How do you hold on to a protein whose oily side chains lie right beside charged ones? That is the problem posed by this mostly helical site on PatD, the heterocyst frequency control protein of cyanobacteria. Covering a surface displaces water, which pays off for nonpolar groups but can be costly for polar ones. Our candidate is a 79-residue minibinder that meets the site with two helices.

Target sequence: MDQILAVSNDTELALKSKAMALQQFFREQILSLQLDELAPAVQHWVQSYHVEIDKQLRLLAMDIMFLQAARQSVTAEQRRQQIRDRLTTLQRYCDGLLGE

Starting binder: SAVDENETPEERERRKEEAERKHRERLKRIYRRAIRNFRRRFGRGGGAAQRMEALIIRLQELIAYLGFLQYAIEQGLDV

In silico complex, binder last:
């Protein structure tokens, strides 16, 4: 019991910390990237994905906050499903940027 | 799914190793797809294109890691 609580708490802190780091990485490294040598249509196409990814990352941070605030198992499971769906959507957007 | 309350420490460690192995296999699939698709769309040259590819792959790694952490939380695994 104590061991399970310690594991869950450490991993939950890691989840929140890594989600914040992911959002910071995206805004600082990807949104700031200069794409001037790419064709204008490619730049526009990339920027449309960046807008959507930025939105999803902000919503992900909220999902994690709601999961941590959940008091009931059914509510927590709903938030976990929402987070899973969000991460799937984020991967799909990244796949699109890479030409899938 | 519920954690097995009678699980031995050895069984828990094996579950953790399997989860980590699955995560590494997911990363390998991400890398293979990214390399194939990026070469097709952006060609082989251009520093901006190479930087963008590397950064998007890193983003995918971080997203996959969040998925792995959430899975570990759901399974009661220390990762």
């Amino acid at each position: 019991m104590d061991q399970i609580l310690a594991v869950s708490n450490d991993t939950e802190l890691a989840l929140k910390s890594k989600a914040m780091a992911l959002q910071q990485f995206f805004r600082e490294q990807i949104l700031s990237l200069q794409l001037d040598e790419l064709a204008p249509a490619v730049q526009h196409w990339v920027q449309s994905y960046h807008v959507e990814i930025d939105k999803q990352l902000r919503l992900l941070a909220m999902d994690i906050m709601f999961l941590q605030a959940a008091r009931q198992s059914v509510t927590a499971e709903q938030r976990r499903q929402q987070i899973r769906d969000r991460l799937t959507t984020l991967q799909r957007y990244c796949d699109g940027l890479l030409g899938e | 799914s519920a954690v097995d309350e009678n699980e031995t420490p050895e069984e828990r460690e094996r579950r953790k190793e399997e989860a980590e192995r699955k995560h590494r296999e997911r990363l390998k699939r991400i890398y293979r797809r990214a390399i194939r698709n990026f070469r097709r769309r952006f060609g082989r040259g251009g520093g901006a294109a190479q930087r963008m590819e590397a950064l998007i792959i890193r983003l995918q790694e971080l997203i996959a890691y969040l998925g792995f952490l959430q899975y570990a939380i759901e399974q009661g695994l220390d990762v």

All the structures and binding outcomes here are computed, and none has been measured. Each variant makes one swap in the binder and is compared with the running best, initially the starting design.

## Ile56 to Glu

Problem: Does binding survive Ile56 to Glu intact?

Solution: No, predicted binding weakens sharply. Ile56, on the binder's second helix, nestles against target Ile30, Cys94, Leu97 and Leu98. With Glu, no reliable bound arrangement emerges. The design as it stands probably cannot afford a charge among these nonpolar neighbors.

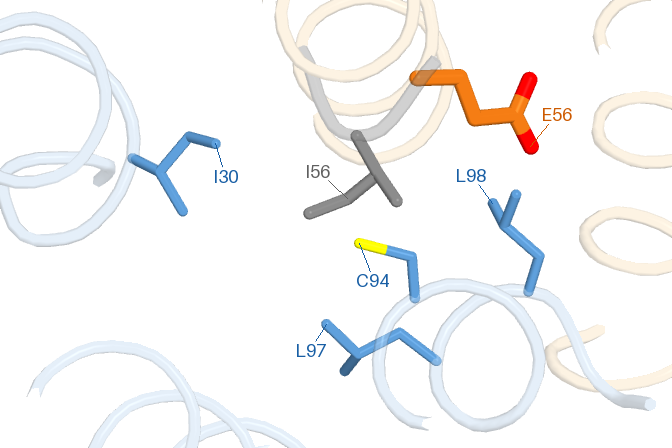
Ile56 to Glu overlaid on the earlier pose, with the old side chain gray, the new one orange, and target Ile30, Cys94, Leu97 and Leu98 blue. Throughout, dashed lines are the polar contacts of just the one model drawn; only those that persist from model to model count as bonds in the text.

## Ile57 to Trp

Problem: Does Ile57 to Trp make this a weaker binder of PatD?

Solution: Yes, it is predicted to be weaker. Ile57, on the second helix, only grazes target Leu98, yet with Trp the binder's placement becomes uncertain. The large ring may be hard to accommodate, though that faint original contact explains little.

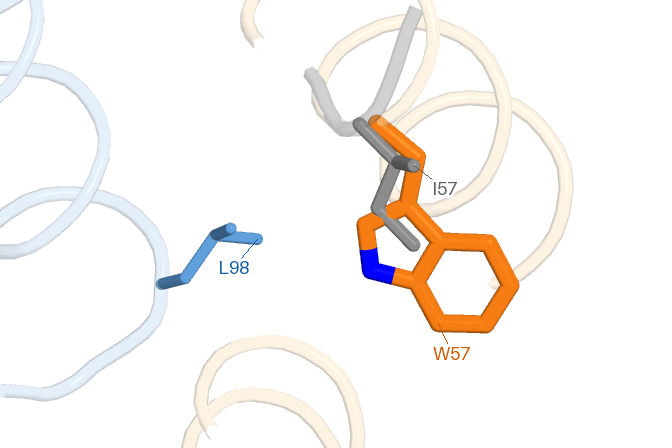
Ile57 to Trp, beside target Leu98.

## Leu66 to Ala

Problem: Does the Leu66 to Ala variant weaken or strengthen the association?

Solution: It greatly weakens the modelled association. Leu66 reaches from the second helix to target Leu15, Lys18, Ala19 and Leu87, whereas the Ala variant finds no convincing fit. A lone methyl group is presumably too short to fill the space between them.

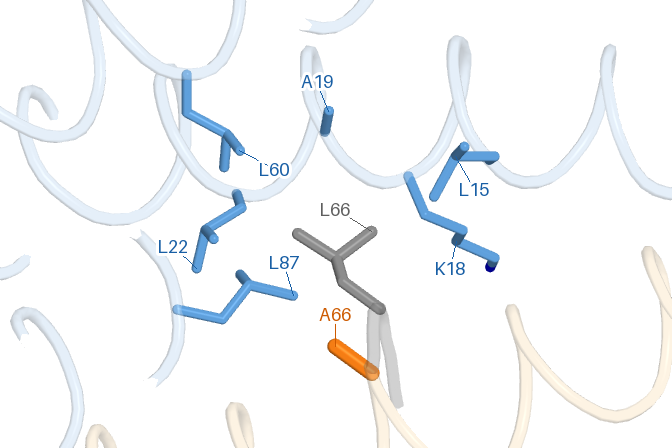
Leu66 to Ala overlaid on the earlier pose, among target Leu15, Lys18, Ala19, Leu22, Leu60 and Leu87.

## Gln70 to Leu

Problem: Is the Gln70 to Leu variant worse at binding than the running best?

Solution: No, it is predicted to be far better. Gln70, on the second helix, rests against target Ile83, while Leu also reaches target Arg80 and Arg84. Arginine has a hydrocarbon stalk beneath its charged tip, which may explain why an oily neighbor suits it. Elsewhere, binder Asn37 gains target Leu98 and binder Phe42 loses target Val42. Leu70 is carried forward.

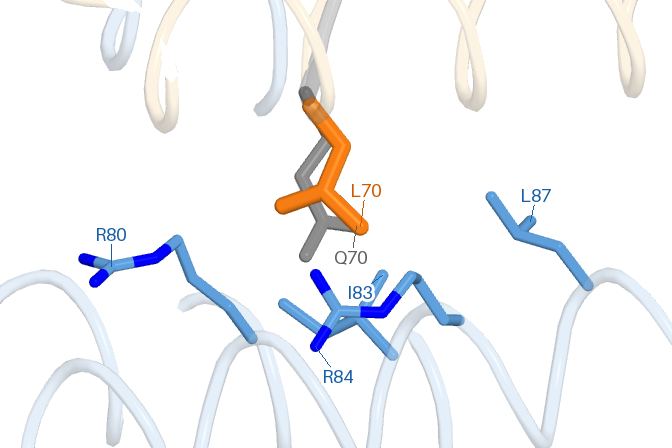
Gln70 to Leu, with target Arg80, Ile83, Arg84 and Leu87.

## Ile56 to Thr

Problem: Does binding survive Ile56 to Thr intact?

Solution: Yes, computed binding is about the same. The smaller Thr loses target Ile30 but keeps Cys94, Leu97 and Leu98, amid small gains and losses elsewhere. Branched like Ile, it may preserve enough of the original shape. The running best keeps Ile56.

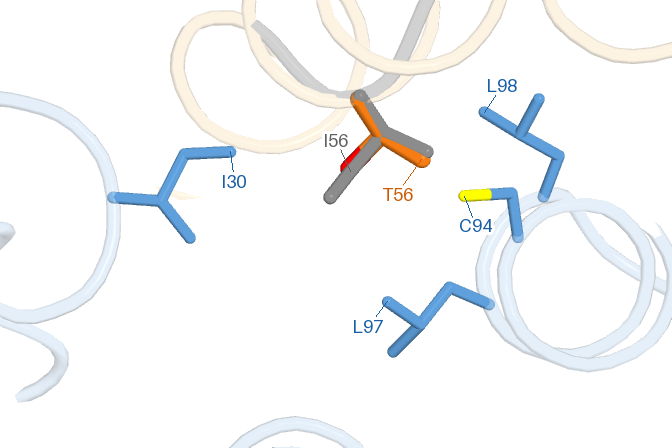
Ile56 to Thr, with target Ile30, Cys94, Leu97 and Leu98.

## Glu53 to Leu

Problem: Does Glu53 to Leu make this a weaker binder?

Solution: No, the prediction is a stronger one. Both side chains lean from the second helix onto target Leu98, so the likely gain is a better chemical match, with hydrocarbon replacing an acid. It comes despite the loss of a salt bridge between binder Arg33 and target Glu100. Leu53 joins the running best.

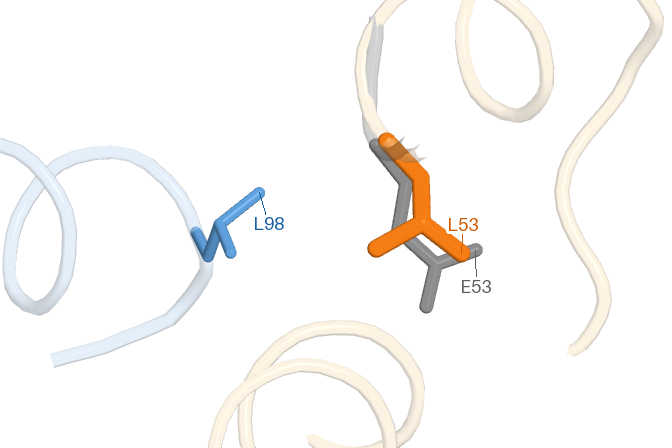
Glu53 to Leu, beside target Leu98.

## Phe38 to Met

Problem: Does the Phe38 to Met variant weaken or strengthen the association?

Solution: It weakens the predicted association. Phe38, on the first helix, shares a backbone-to-backbone hydrogen bond with target Leu98. Met lacks that bond and only brushes target Val42. Since both residues have the same backbone, the rigid ring may help by positioning the helix.

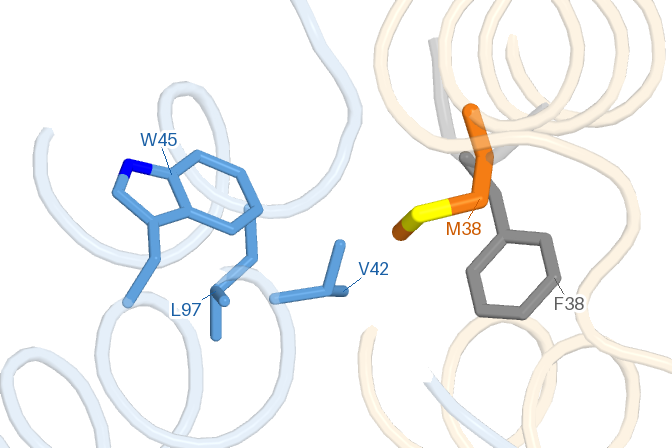
Phe38 to Met, with the old binder overlaid on the new pose near target Val42, Trp45 and Leu97.

## Asp78 to Trp

Problem: Is the Asp78 to Trp variant worse at binding than the running best?

Solution: Yes, it is computed to be worse. Asp78, in the binder's tail loop, touches target Val7, and Trp meets target Thr11 instead. The big ring merely trades partners, perhaps leaving much of its surface in water.

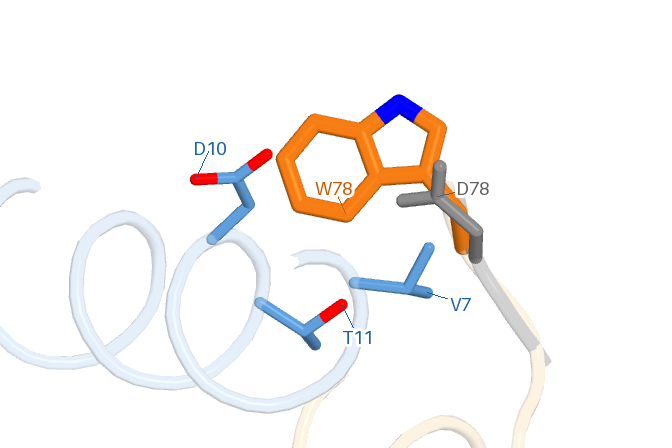
Asp78 to Trp, with target Val7, Asp10 and Thr11.

## Ile63 to Met

Problem: Does binding survive Ile63 to Met intact?

Solution: Yes, it is predicted to stay essentially intact. From the middle of the second helix, both residues contact target Leu22, Leu87, Leu90 and Gln91. Flexible, nonpolar Met apparently fills the same space adequately. Ile63 stays.

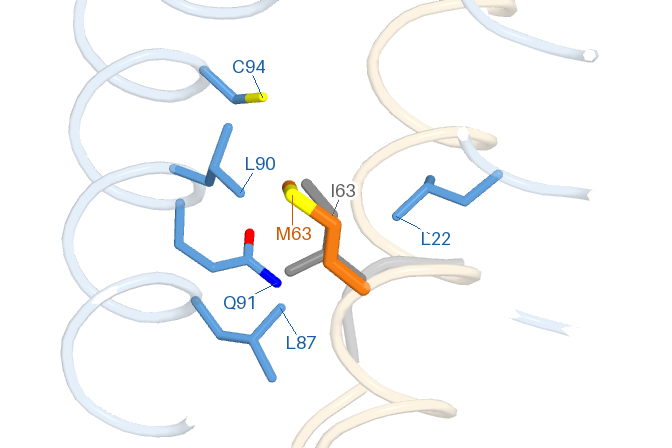
Ile63 to Met, among target Leu22, Leu87, Leu90, Gln91 and Cys94.

## Leu70 to Lys

Problem: Does Leu70 to Lys make this a weaker binder?

Solution: Yes, it is expected to be much weaker. Leu70 lies against target Arg80, Ile83 and Arg84, while the Lys variant cannot be placed with confidence. Its positive charge is probably repelled by the arginines. That fits the order seen here: nonpolar Leu is favored over both polar Gln and charged Lys.

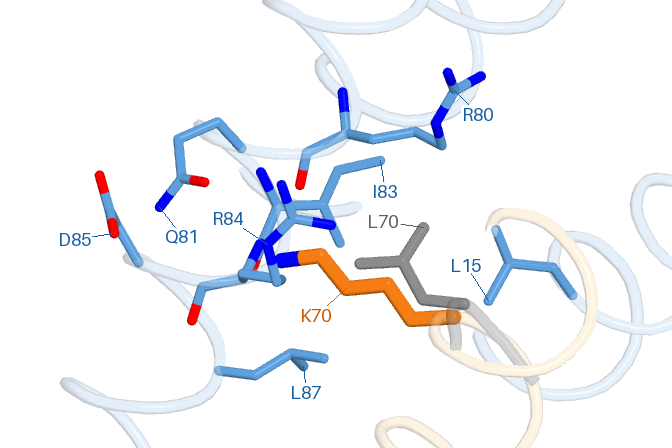
Leu70 to Lys overlaid on the earlier pose, near target residues including Arg80, Ile83, Arg84 and Leu87.

## Ile56 to Glu, revisited

Problem: With Leu53 and Leu70 now in the binder, does Ile56 to Glu weaken or strengthen the association?

Solution: It does neither appreciably in the prediction. Glu loses target Ile30 and Cys94, keeps Leu97 and Leu98, and forms a hydrogen bond with target His50. The improved interface may now hold the binder steady enough for the acid to use this polar partner, so a swap's cost can depend on the rest of the design. Ile56 is retained.

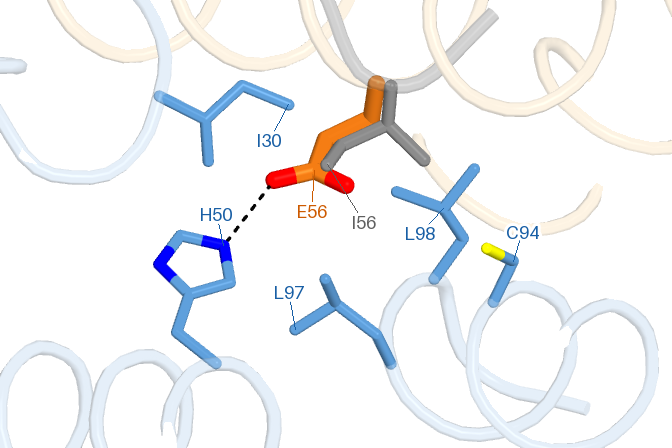
Ile56 to Glu, with target Ile30, His50, Cys94, Leu97 and Leu98.

## Gln60 to Ile

Problem: Is the Gln60 to Ile variant worse at binding than the running best?

Solution: Yes, its modelled binding is worse. Gln60, on the second helix, hydrogen-bonds with target Gln91 and Asp95 and touches Cys94. Ile keeps only the Cys94 contact. With no amide to offer, it probably leaves those polar target groups less well satisfied.

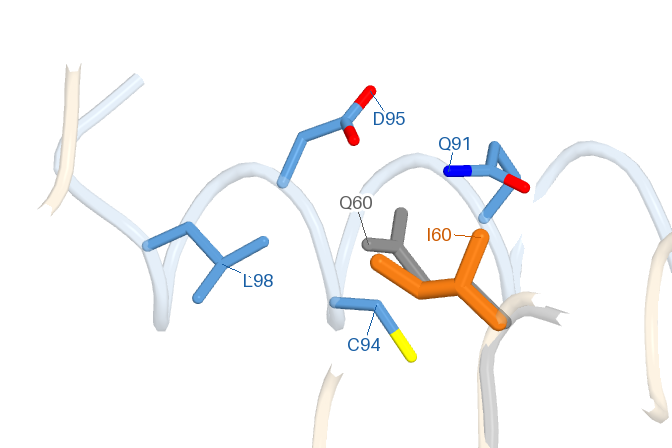
Gln60 to Ile, with target Gln91, Cys94, Asp95 and Leu98.

## Leu59 to Tyr

Problem: Does binding survive Leu59 to Tyr intact?

Solution: No, predicted binding falls steeply. Leu59, on the second helix, sits among target Leu22, Phe25, Phe26, Ile30 and Cys94. Tyr leaves Leu22 and both phenylalanines, reaching target Ile53, Leu97 and Leu98 and hydrogen-bonding to His50. The whole binder shifts, and its Arg33 loses a salt bridge to target Asp95. Tyr seems too large for the original pocket, and the new hydrogen bond does not compensate.

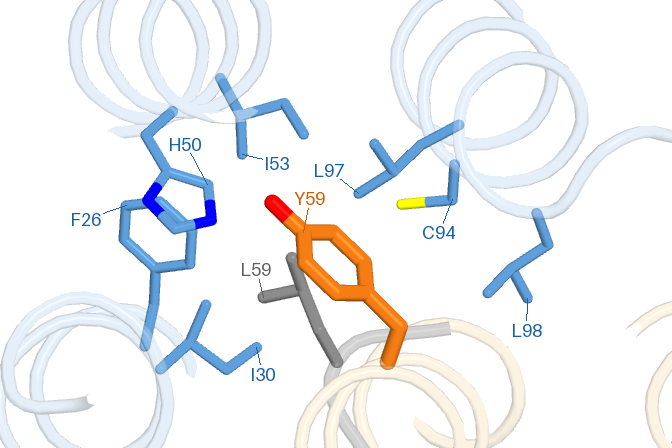
Leu59 to Tyr, with the old binder overlaid on the new pose among target Phe26, Ile30, His50, Ile53, Cys94, Leu97 and Leu98.

## Gln60 to Phe

Problem: Does Gln60 to Phe make this a weaker binder?

Solution: Yes, it is computed to be far weaker. Phe still touches target Gln91 and Cys94, but the hydrogen bonds to Gln91 and Asp95 vanish. Binder Leu53, Ile56 and Leu59 also lose some packing, suggesting that the ring disturbs its neighbors as well as removing the polar pairing.

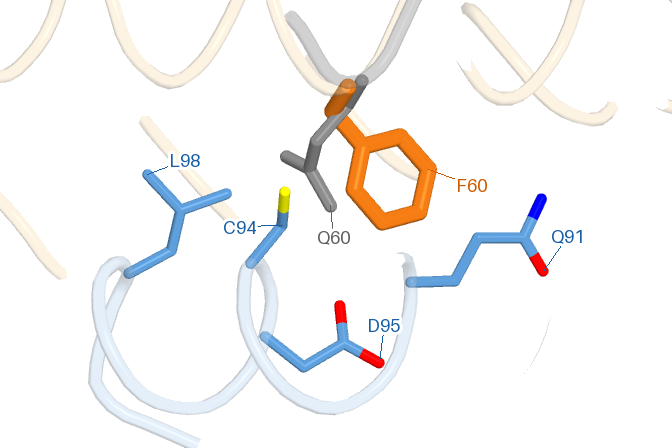
Gln60 to Phe, with target Gln91, Cys94, Asp95 and Leu98.

## Gly47 to Pro

Problem: Does the Gly47 to Pro variant weaken or strengthen the association?

Solution: It strengthens the predicted association. Either residue only skims target Glu37, so contacts do not explain the gain. The position lies at the start of the second helix, where proline often fits well and may steady a backbone that glycine leaves flexible. Pro47 is carried forward.

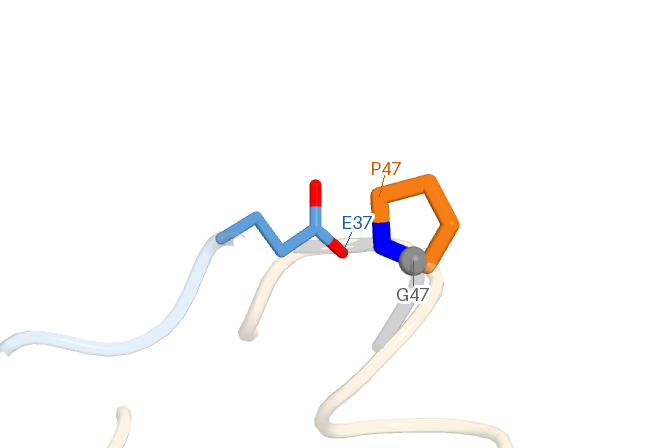
Gly47 to Pro, beside target Glu37.

## Met52 to Val

Problem: Is the Met52 to Val variant worse at binding than the running best?

Solution: Yes, it is predicted to be worse. Met52 stretches from the second helix to target Leu33, Val46 and Leu97, whereas Val meets only target Leu38. The backbone of binder Ala48 also loses its hydrogen bond to target Glu37. Val is suitably oily but probably lacks the reach.

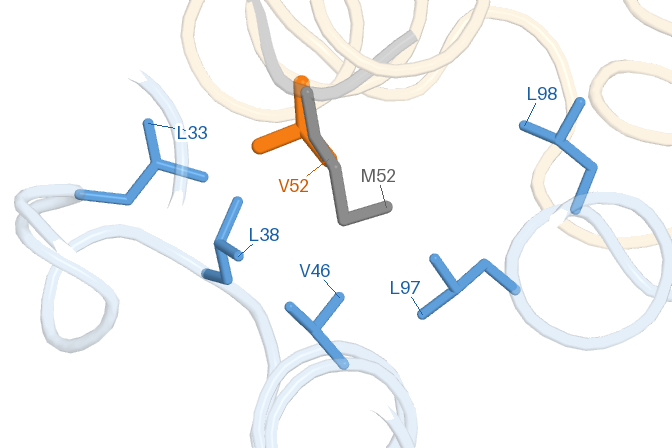
Met52 to Val, with target Leu33, Leu38, Val46, Leu97 and Leu98.

## Arg33 to Lys

Problem: Does binding survive Arg33 to Lys intact?

Solution: Yes, modelled binding holds about level. From the first helix, either residue lies against target Asp95 and forms a salt bridge with it. A positive charge on a long side chain appears sufficient. The running best keeps Arg33.

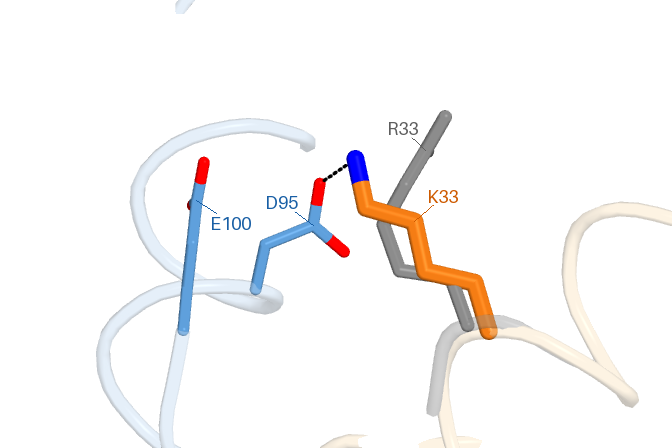
Arg33 to Lys, with target Asp95 and Glu100.

## Gly46 to His

Problem: Does Gly46 to His make this a weaker binder?

Solution: Yes, the prediction is a much weaker one. Gly46, in the loop between the binder's helices, makes only glancing contact with target Glu37. His settles against target Leu38, while the hydrogen bond from binder Ala48's backbone to target Glu37 disappears. Glycine can adopt backbone angles that other residues resist, and this turn may depend on them.

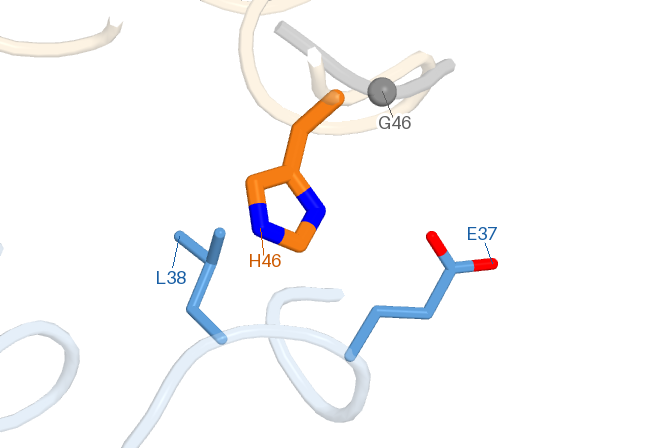
Gly46 to His, with target Glu37 and Leu38.

## Arg26 to Glu

Problem: Does the Arg26 to Glu variant weaken or strengthen the association?

Solution: It does neither, leaving computed binding about the same. Arg26, on the first helix, hardly reaches target Gln91, and Glu makes no consistent contact. The position is probably too peripheral for a charge reversal to matter. Arg26 stays.

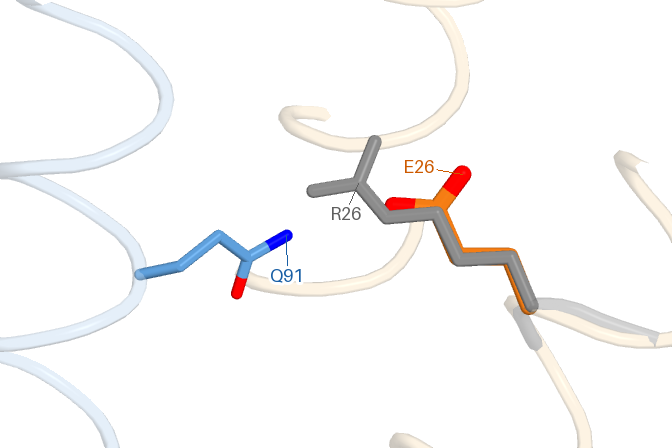
Arg26 to Glu, with target Gln91.

## What PatD wants from a binder

The best design overall combines Gly47 to Pro, Glu53 to Leu and Gln70 to Leu. It is predicted to bind far better than the start, through a confidently modelled interface.

Final binder: SAVDENETPEERERRKEEAERKHRERLKRIYRRAIRNFRRRFGRGGPAAQRMLALIIRLQELIAYLGFLLYAIEQGLDV

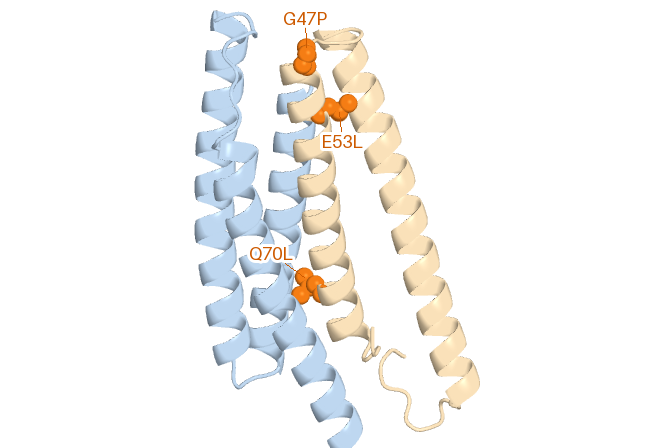
The whole final complex, with the target pale blue, the binder pale orange and the side chains that differ from the start as orange spheres.

The predictions favor a stripe of well-fitted nonpolar side chains along the binder's second helix: long Met at 52, Leu at 53, 59, 66 and 70, and Ile or Met at 63. Binder Leu55, Leu62, Leu69 and Ile73 extend that stripe, though they are untested here. Ile is the safer choice at 56, where Glu is tolerated only in an improved design.

They also favor polar partners for the target's Gln91 and Asp95, especially binder Gln60, with either Arg or Lys at binder position 33 supplying a salt bridge. Around the binder's turn they prefer Phe38, Gly46 and Pro47, probably for the shape these give the backbone.

The swaps to avoid in the binder, by these predictions, are shortening 52 or 66, putting bulky rings at 46, 57, 59, 60 or 78, removing the hydrogen bonds at 60, and placing a positive charge at 70 beside the target's arginines.